# Sequence variants of a nanobody against a DUF2528 family protein

The starting design is a 117-residue nanobody with no reliably predicted placement on its target, a DUF2528 family protein from Enterobacteriaceae. All structures and binding changes described here are computed, not measured.

Target sequence: MADIKTYEIDYDLKASVTIEIDYDIVSEAYLHELNNFWTNANWRVKRDGGVLNAVLKMLAREIMYIQFMAGYTVDGLIKQFDWDSGNGQEGWPPMDGSHGIKIIDTEDLELDTDDMTIKQID

Starting nanobody: QLQLVESGGGLVQAGGSMRLSCAASGFISGYTMGWHRQAPGKQRELVAKIYYDRTDYDDSVKGRFTISRDNTKNTVYLQMNSLKVEDTAVYYCAALKFGSGGFTTYWGQGTQVTVSS

A model of the two together, with the target as the first chain:
Amino acid sequence: MADIKTYEIDYDLKASVTIEIDYDIVSEAYLHELNNFWTNANWRVKRDGGVLNAVLKMLAREIMYIQFMAGYTVDGLIKQFDWDSGNGQEGWPPMDGSHGIKIIDTEDLELDTDDMTIKQID
Amino acid sequence: QLQLVESGGGLVQAGGSMRLSCAASGFISGYTMGWHRQAPGKQRELVAKIYYDRTDYDDSVKGRFTISRDNTKNTVYLQMNSLKVEDTAVYYCAALKFGSGGFTTYWGQGTQVTVSS
């Protein structure tokens, strides 16, 4: 039976990403490989309380950035990590579950003009 | 199979400089190239990486180390200035490429850098 866990990464109640990890595919060594692709890996492990948390926060940040820039659906986001189609994000495997990591859901960051205020500063 | 060979390591006094080179057996354009180091009793850590014109540095070396590449010579460099005793480690060159089959990583054999006080 597959050992699958689901994580919601929430950004201050303004955006979220839901990620599924299949631990029959994703090892701790693999999580360290993903984390070590970027500098300051040891610092992130300490800051975030472990390599899993470090990887999930970096991934969610990347997903949220892509979504904010282009407004993709979940399927569109998965396509942005698809190396076979000529896309792909540096440092990340496909996000369709084939490598044990899958984007399940997102809650988009919306900029609401009602939350904006204007102040003349000159 | 991409083969990577590091050179340029050795003994250097604290405050000194050293330049590491990594010669690749084939084209390195399209790879993420990196320098990693492993001090005794510690895990290997990424020190600097370069992907096309984008670089990233560990905070412990930022401002002191510079990664660069020459795609025409299939060579990656690490210029290390203001060296500290804590920079003592084996330095490894790595080439990383992503694809549908996951990560493909090639490592060099490593070159020792020893910084004496």

Each chain is numbered sequentially, without antibody conventions, and all mutations are in the binder.

## 1. D56->R/S100->G

D56 lies in CDR2 and S100 in CDR3, neither with assignable contacts. The variant is predicted to lower affinity and is set aside. It also lacks a reliable placement, so contacts cannot explain the decline.

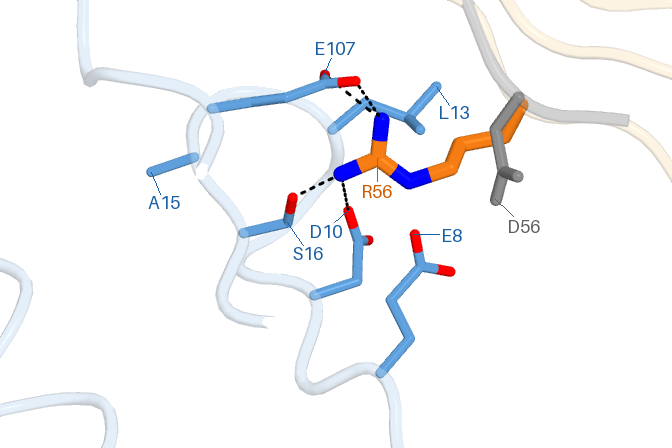
D56->R with the old binder overlaid on the new pose, showing the old side chain in gray, the new in orange, and target residues including E8, D10 and E107 in blue. Only one of the repeated predictions is pictured each time, with dashes for its possible hydrogen bonds; the text goes by what most predictions agree on, which may be fewer bonds.

## 2. K49->V

This mutation replaces a CDR2 lysine, whose partners are undefined, with a short, branched hydrophobic residue. Binding would probably be compromised, so lysine stays. The placement remains too uncertain to suggest why.

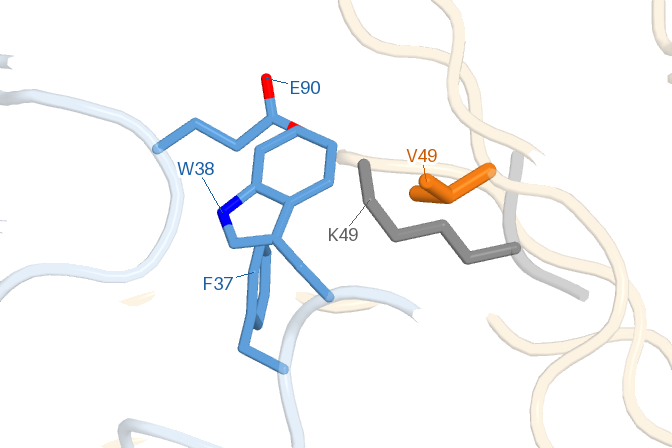
K49->V with target F37, W38 and E90.

## 3. F103->P

F103 in CDR3 likewise has no assignable partners. The proline variant is expected to bind less well than the running best, which remains the starting design. Proline could distort the loop, but no dependable model of the complex supports that inference.

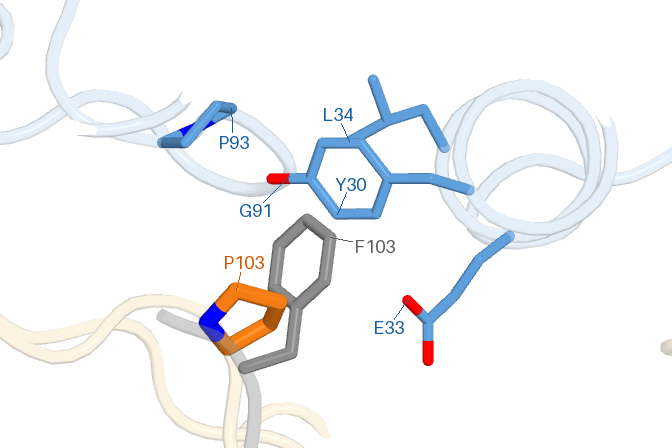
F103->P with target Y30, E33, L34, G91 and P93.

## 4. D58->H

D58 is an acidic CDR2 residue with undefined contacts. The predicted effect of histidine on affinity is beneficial, and the mutation is carried forward. The nanobody now adopts a defined placement, with H58 against target loop residues T39 and N40. The ring may supply a better packing surface, and removing a negative charge may also help.

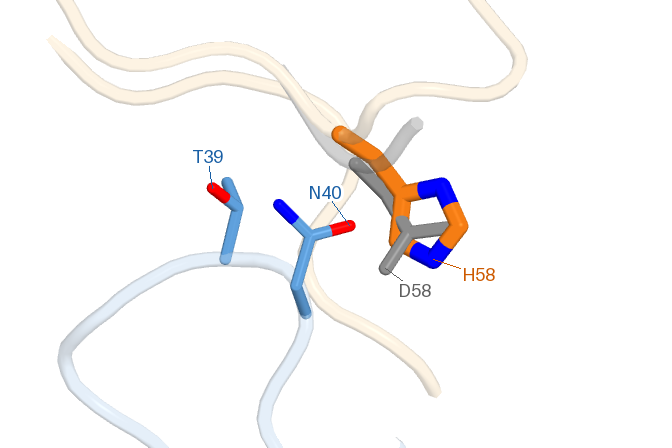
D58->H with target T39 and N40.

## 5. L96->R

In the running best, L96 of CDR3 rests against target F37. The variant is predicted to enhance affinity and is kept. R96 retains that contact and hydrogen-bonds to the F37 backbone. Binder F98 gains target P93, while binder K49 and F98 both lose target F37. The benefit could come from the removal of leucine or these rearrangements, and need not reflect the new bond.

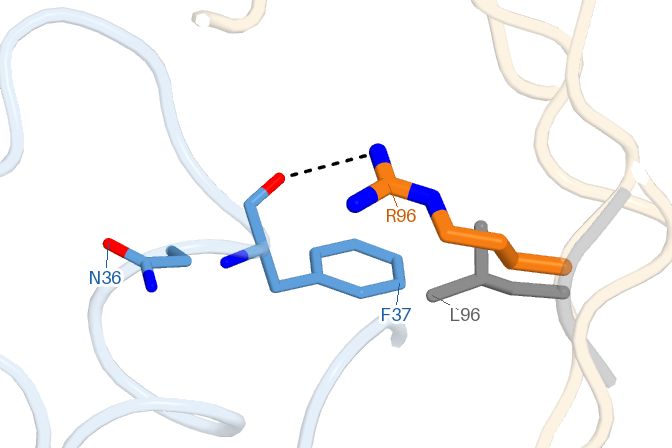
L96->R with target N36 and F37.

## 6. T32->H/K49->E

T32 in CDR1 contacts target F37 and E90, hydrogen-bonding to the latter. K49 lies against target W38 and forms a salt bridge with the same glutamate. With both mutations, binding would probably be severely compromised, and neither is kept. The defined placement is lost. Repulsion between binder E49 and target E90 is a plausible cause, although crowding by histidine cannot be separated from it.

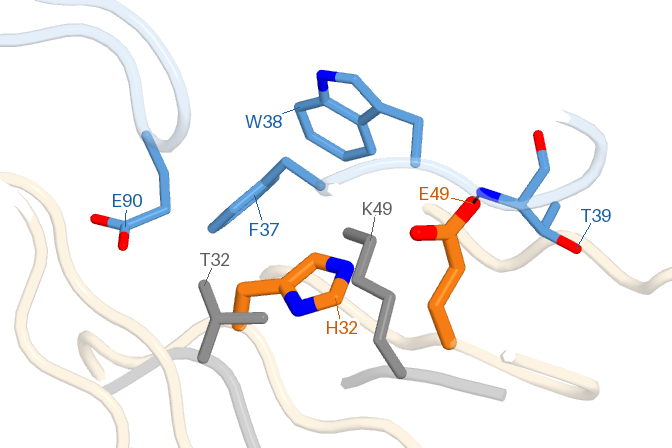
T32->H/K49->E with target F37, W38, T39 and E90.

## 7. Y57->T/F98->W

Y57 in CDR2 makes a backbone hydrogen bond to target T39, while F98 in CDR3 sits against target W83, P93, P94 and H99. The double variant is expected to bind better than the running best and replaces it.

T57 only grazes target T39. W98 covers target W83, G91, W92, P93 and H99, and binder K49 and F103 gain contact with target F37. The larger indole probably fills this ring-rich patch more fully, but neither mutation is tested alone.

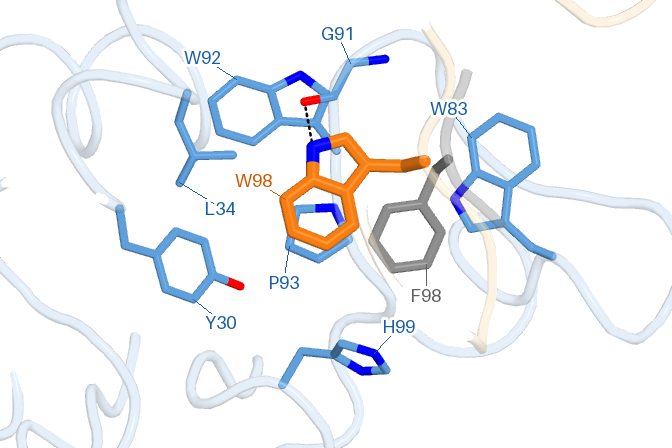
F98->W with target residues including W83, G91, W92, P93 and H99.

## 8. G99->E

G99 in CDR3 makes only marginal contact with target W83. No appreciable effect on affinity is expected, and glycine stays. E99 finds no lasting partner, and binder W98 loses contact with target W92, suggesting that this particular contact is dispensable.

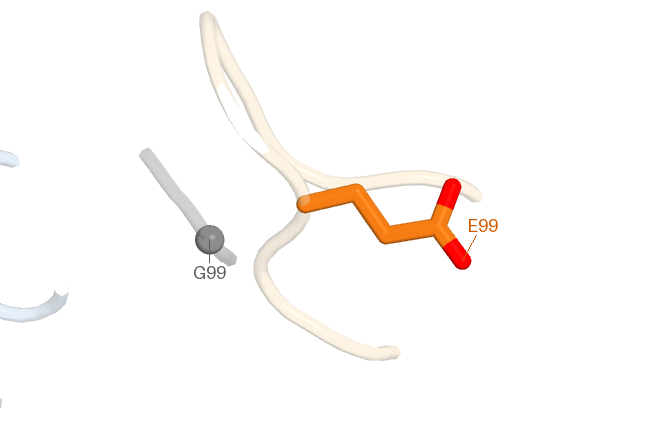
G99->E with the old binder overlaid on the new pose and no target residue near enough to draw.

## 9. D56->L

D56 lies against target T39 and hydrogen-bonds to both its backbone and side chain. The variant is predicted to lower affinity sharply and is dropped. The binder can no longer be placed reliably. Leucine is similarly branched but its side chain cannot accept hydrogen bonds, so it probably removes a polar anchor.

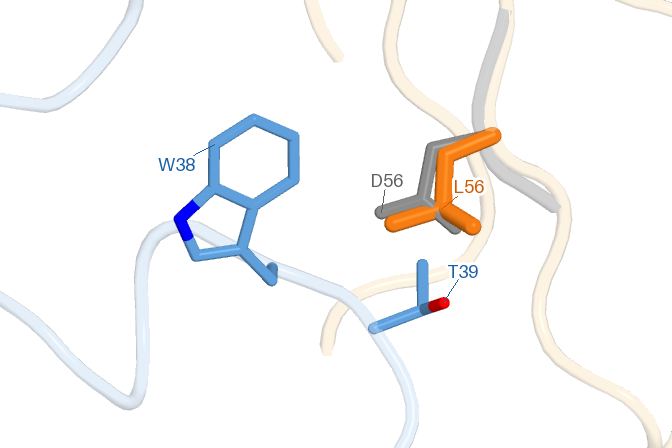
D56->L overlaid on the earlier design's pose, with target W38 and T39.

## 10. Y51->L

Y51 in CDR2 rests against target E90. With leucine here, binding would probably be much weaker, so tyrosine is retained. L51 still touches E90, but the hydrogen bonds from binder H58 to target N40 and from binder R96 to the target F37 backbone disappear. R96 instead forms a salt bridge with target E33. The aromatic ring may therefore help align the wider interface.

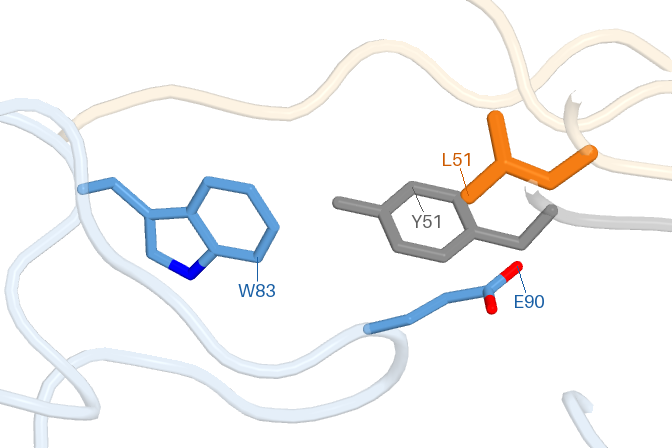
Y51->L with target W83 and E90.

## 11. R96->M

R96 contacts target F37 and hydrogen-bonds to its backbone. The methionine variant is expected to bind about as well as the running best and is not adopted. M96 preserves the packing alone, suggesting that neither the charge nor the hydrogen bond is essential.

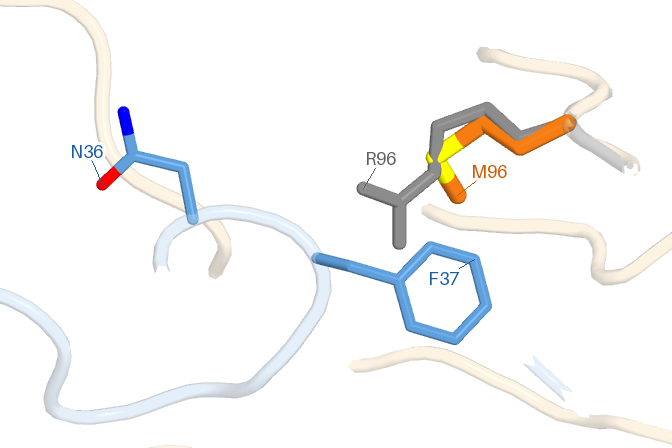
R96->M with target N36 and F37.

## 12. D53->G

D53 in CDR2 has no persistent target partner. The predicted effect on affinity is negligible, and aspartate stays. Glycine also makes no lasting contact, consistent with a position outside the interface.

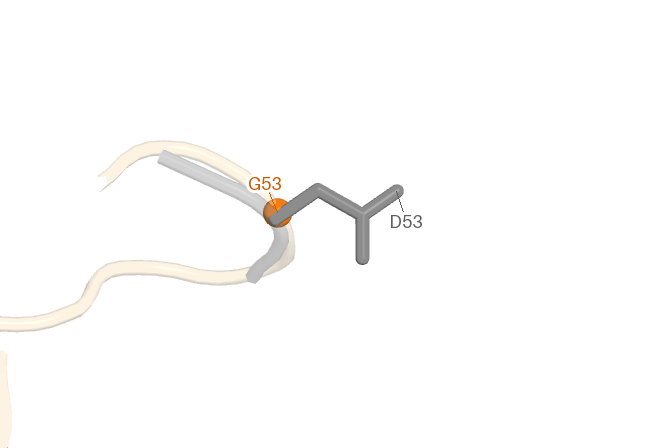
D53->G, with no target residue near enough to draw.

## 13. K49->A/S100->Y

K49 now lies along target F37 and W38 while pairing with target E90, and S100 just brushes target W83 and D84. The variant is predicted to lower affinity greatly and is discarded.

A49 keeps only a faint contact with target W38, which binder D56 now also touches. Y100 rests against target D84 and hydrogen-bonds to it. Losing lysine's packing and salt bridge probably outweighs these additions, though the tyrosine's own effect is not isolated.

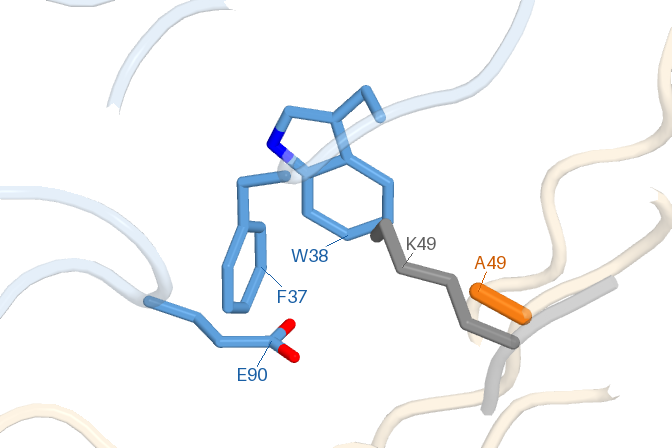
K49->A with target F37, W38 and E90.

## 14. R54->K/R96->S

R54 in CDR2 forms a salt bridge with target E90, and R96 engages target F37 through packing and a hydrogen bond. With both mutations, binding would probably be about unchanged, and the running best stands. K54 has no stable partner and S96 scarcely reaches F37. Both arginines thus appear dispensable, unless the two mutations offset each other.

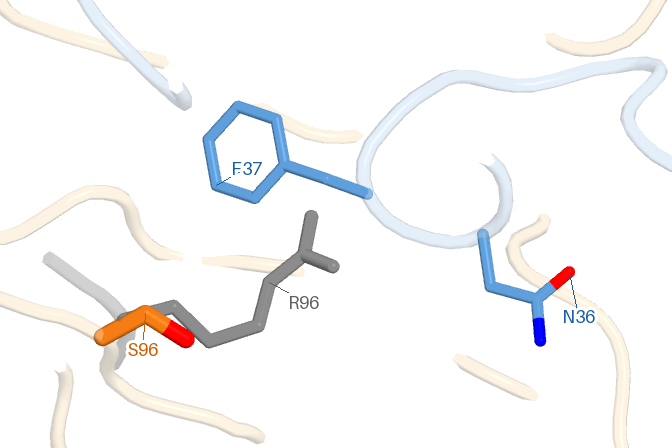
R96->S with target N36 and F37.

## 15. K49->R

K49 contacts target F37, W38 and E90, and arginine offers the same charge in a different shape. This binder is expected to hold the target less well than the running best, so lysine remains. R49 keeps the salt bridge and the contact with target W38 but loses target F37. Charge alone seems insufficient, and the broad guanidinium group may fit less neatly.

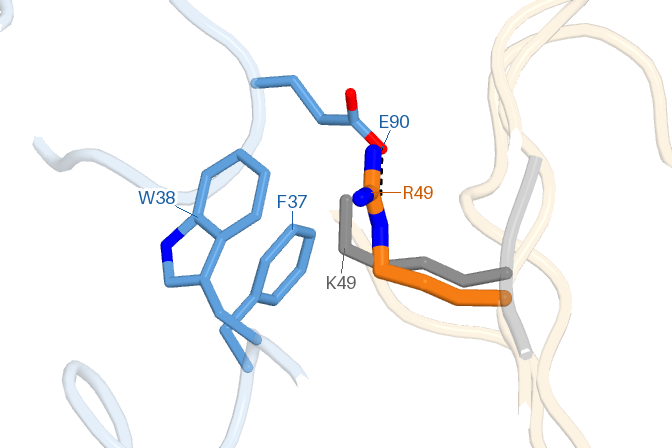
K49->R with target F37, W38 and E90.

## 16. D56->Y

Tyrosine replaces the aspartate that hydrogen-bonds to target T39. The predicted effect on affinity is strongly detrimental, and the mutation is not kept. As with leucine, the placement becomes uncertain. A bulky phenol probably cannot reproduce the bonding geometry of a short carboxylate.

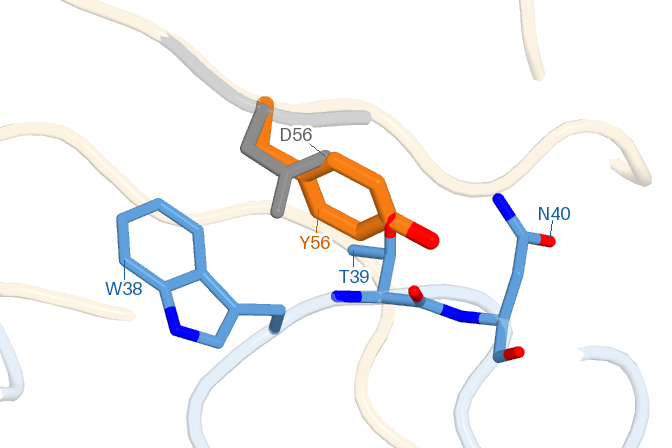
D56->Y overlaid on the earlier design's pose, with target W38, T39 and N40.

## 17. R96->K

Lysine replaces the arginine that hydrogen-bonds to the backbone of target F37. The variant is predicted to roughly preserve affinity and is not adopted. K96 touches F37 without that bond. Given the similar results with methionine and serine, the earlier gain at this position may owe more to losing leucine than to acquiring arginine.

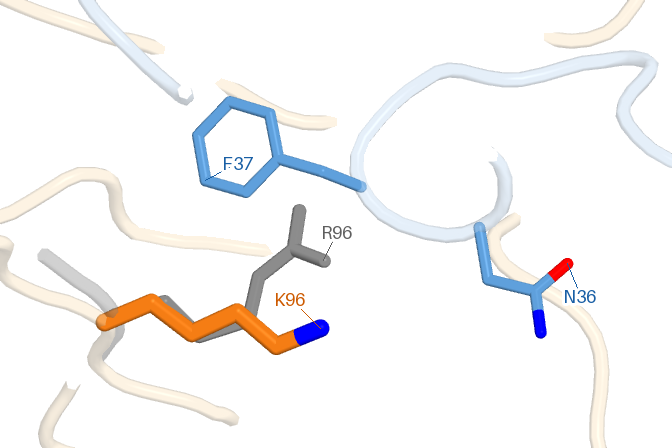
R96->K with target N36 and F37.

## Final design and target preferences

The best design is variant 7, which carries Y57->T/D58->H/L96->R/F98->W. It has a confidently modelled interface and is predicted to bind far better than the start.

Final nanobody: QLQLVESGGGLVQAGGSMRLSCAASGFISGYTMGWHRQAPGKQRELVAKIYYDRTDTHDSVKGRFTISRDNTKNTVYLQMNSLKVEDTAVYYCAARKWGSGGFTTYWGQGTQVTVSS

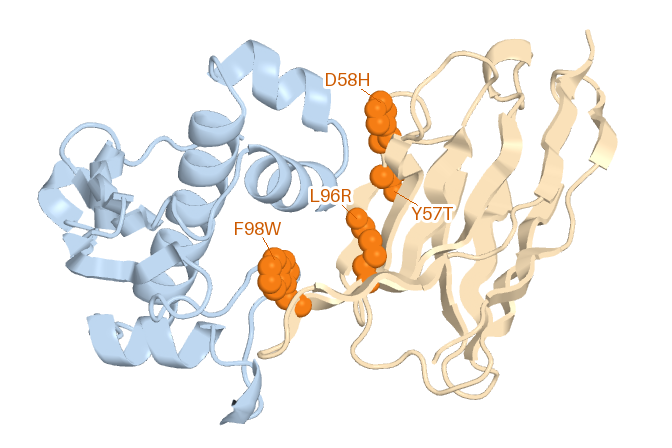
The final complex, with the target in pale blue, the binder in pale orange and side chains that differ from the start as orange spheres.

The predictions favor a binder that engages both the target's F37–N40 segment and its E90. Binder position 49 prefers lysine, whose aliphatic stem lies along target F37 and W38 while its amine pairs with E90. Binder Y51 and T32 also meet that glutamate. Tyrosine is strongly favored over leucine at 51, whereas T32 is never varied alone. At target T39 and N40, the predictions favor a short hydrogen-bonding aspartate at binder position 56 and histidine over aspartate at 58. Binder framework residues L46 and D59 add untested contacts nearby.

In CDR3, the favored design places F103 against target F37 and a large aromatic, W98, in the patch around target W83 and P93, although tryptophan's benefit is seen only alongside Y57->T. Binder positions 53, 54 and 99 tolerate the substitutions tried, and 96 accepts several alternatives to leucine. The predictions argue against proline at 103, against shortening, enlarging or reversing the charge of K49, and against hydrophobic or bulky replacements for D56.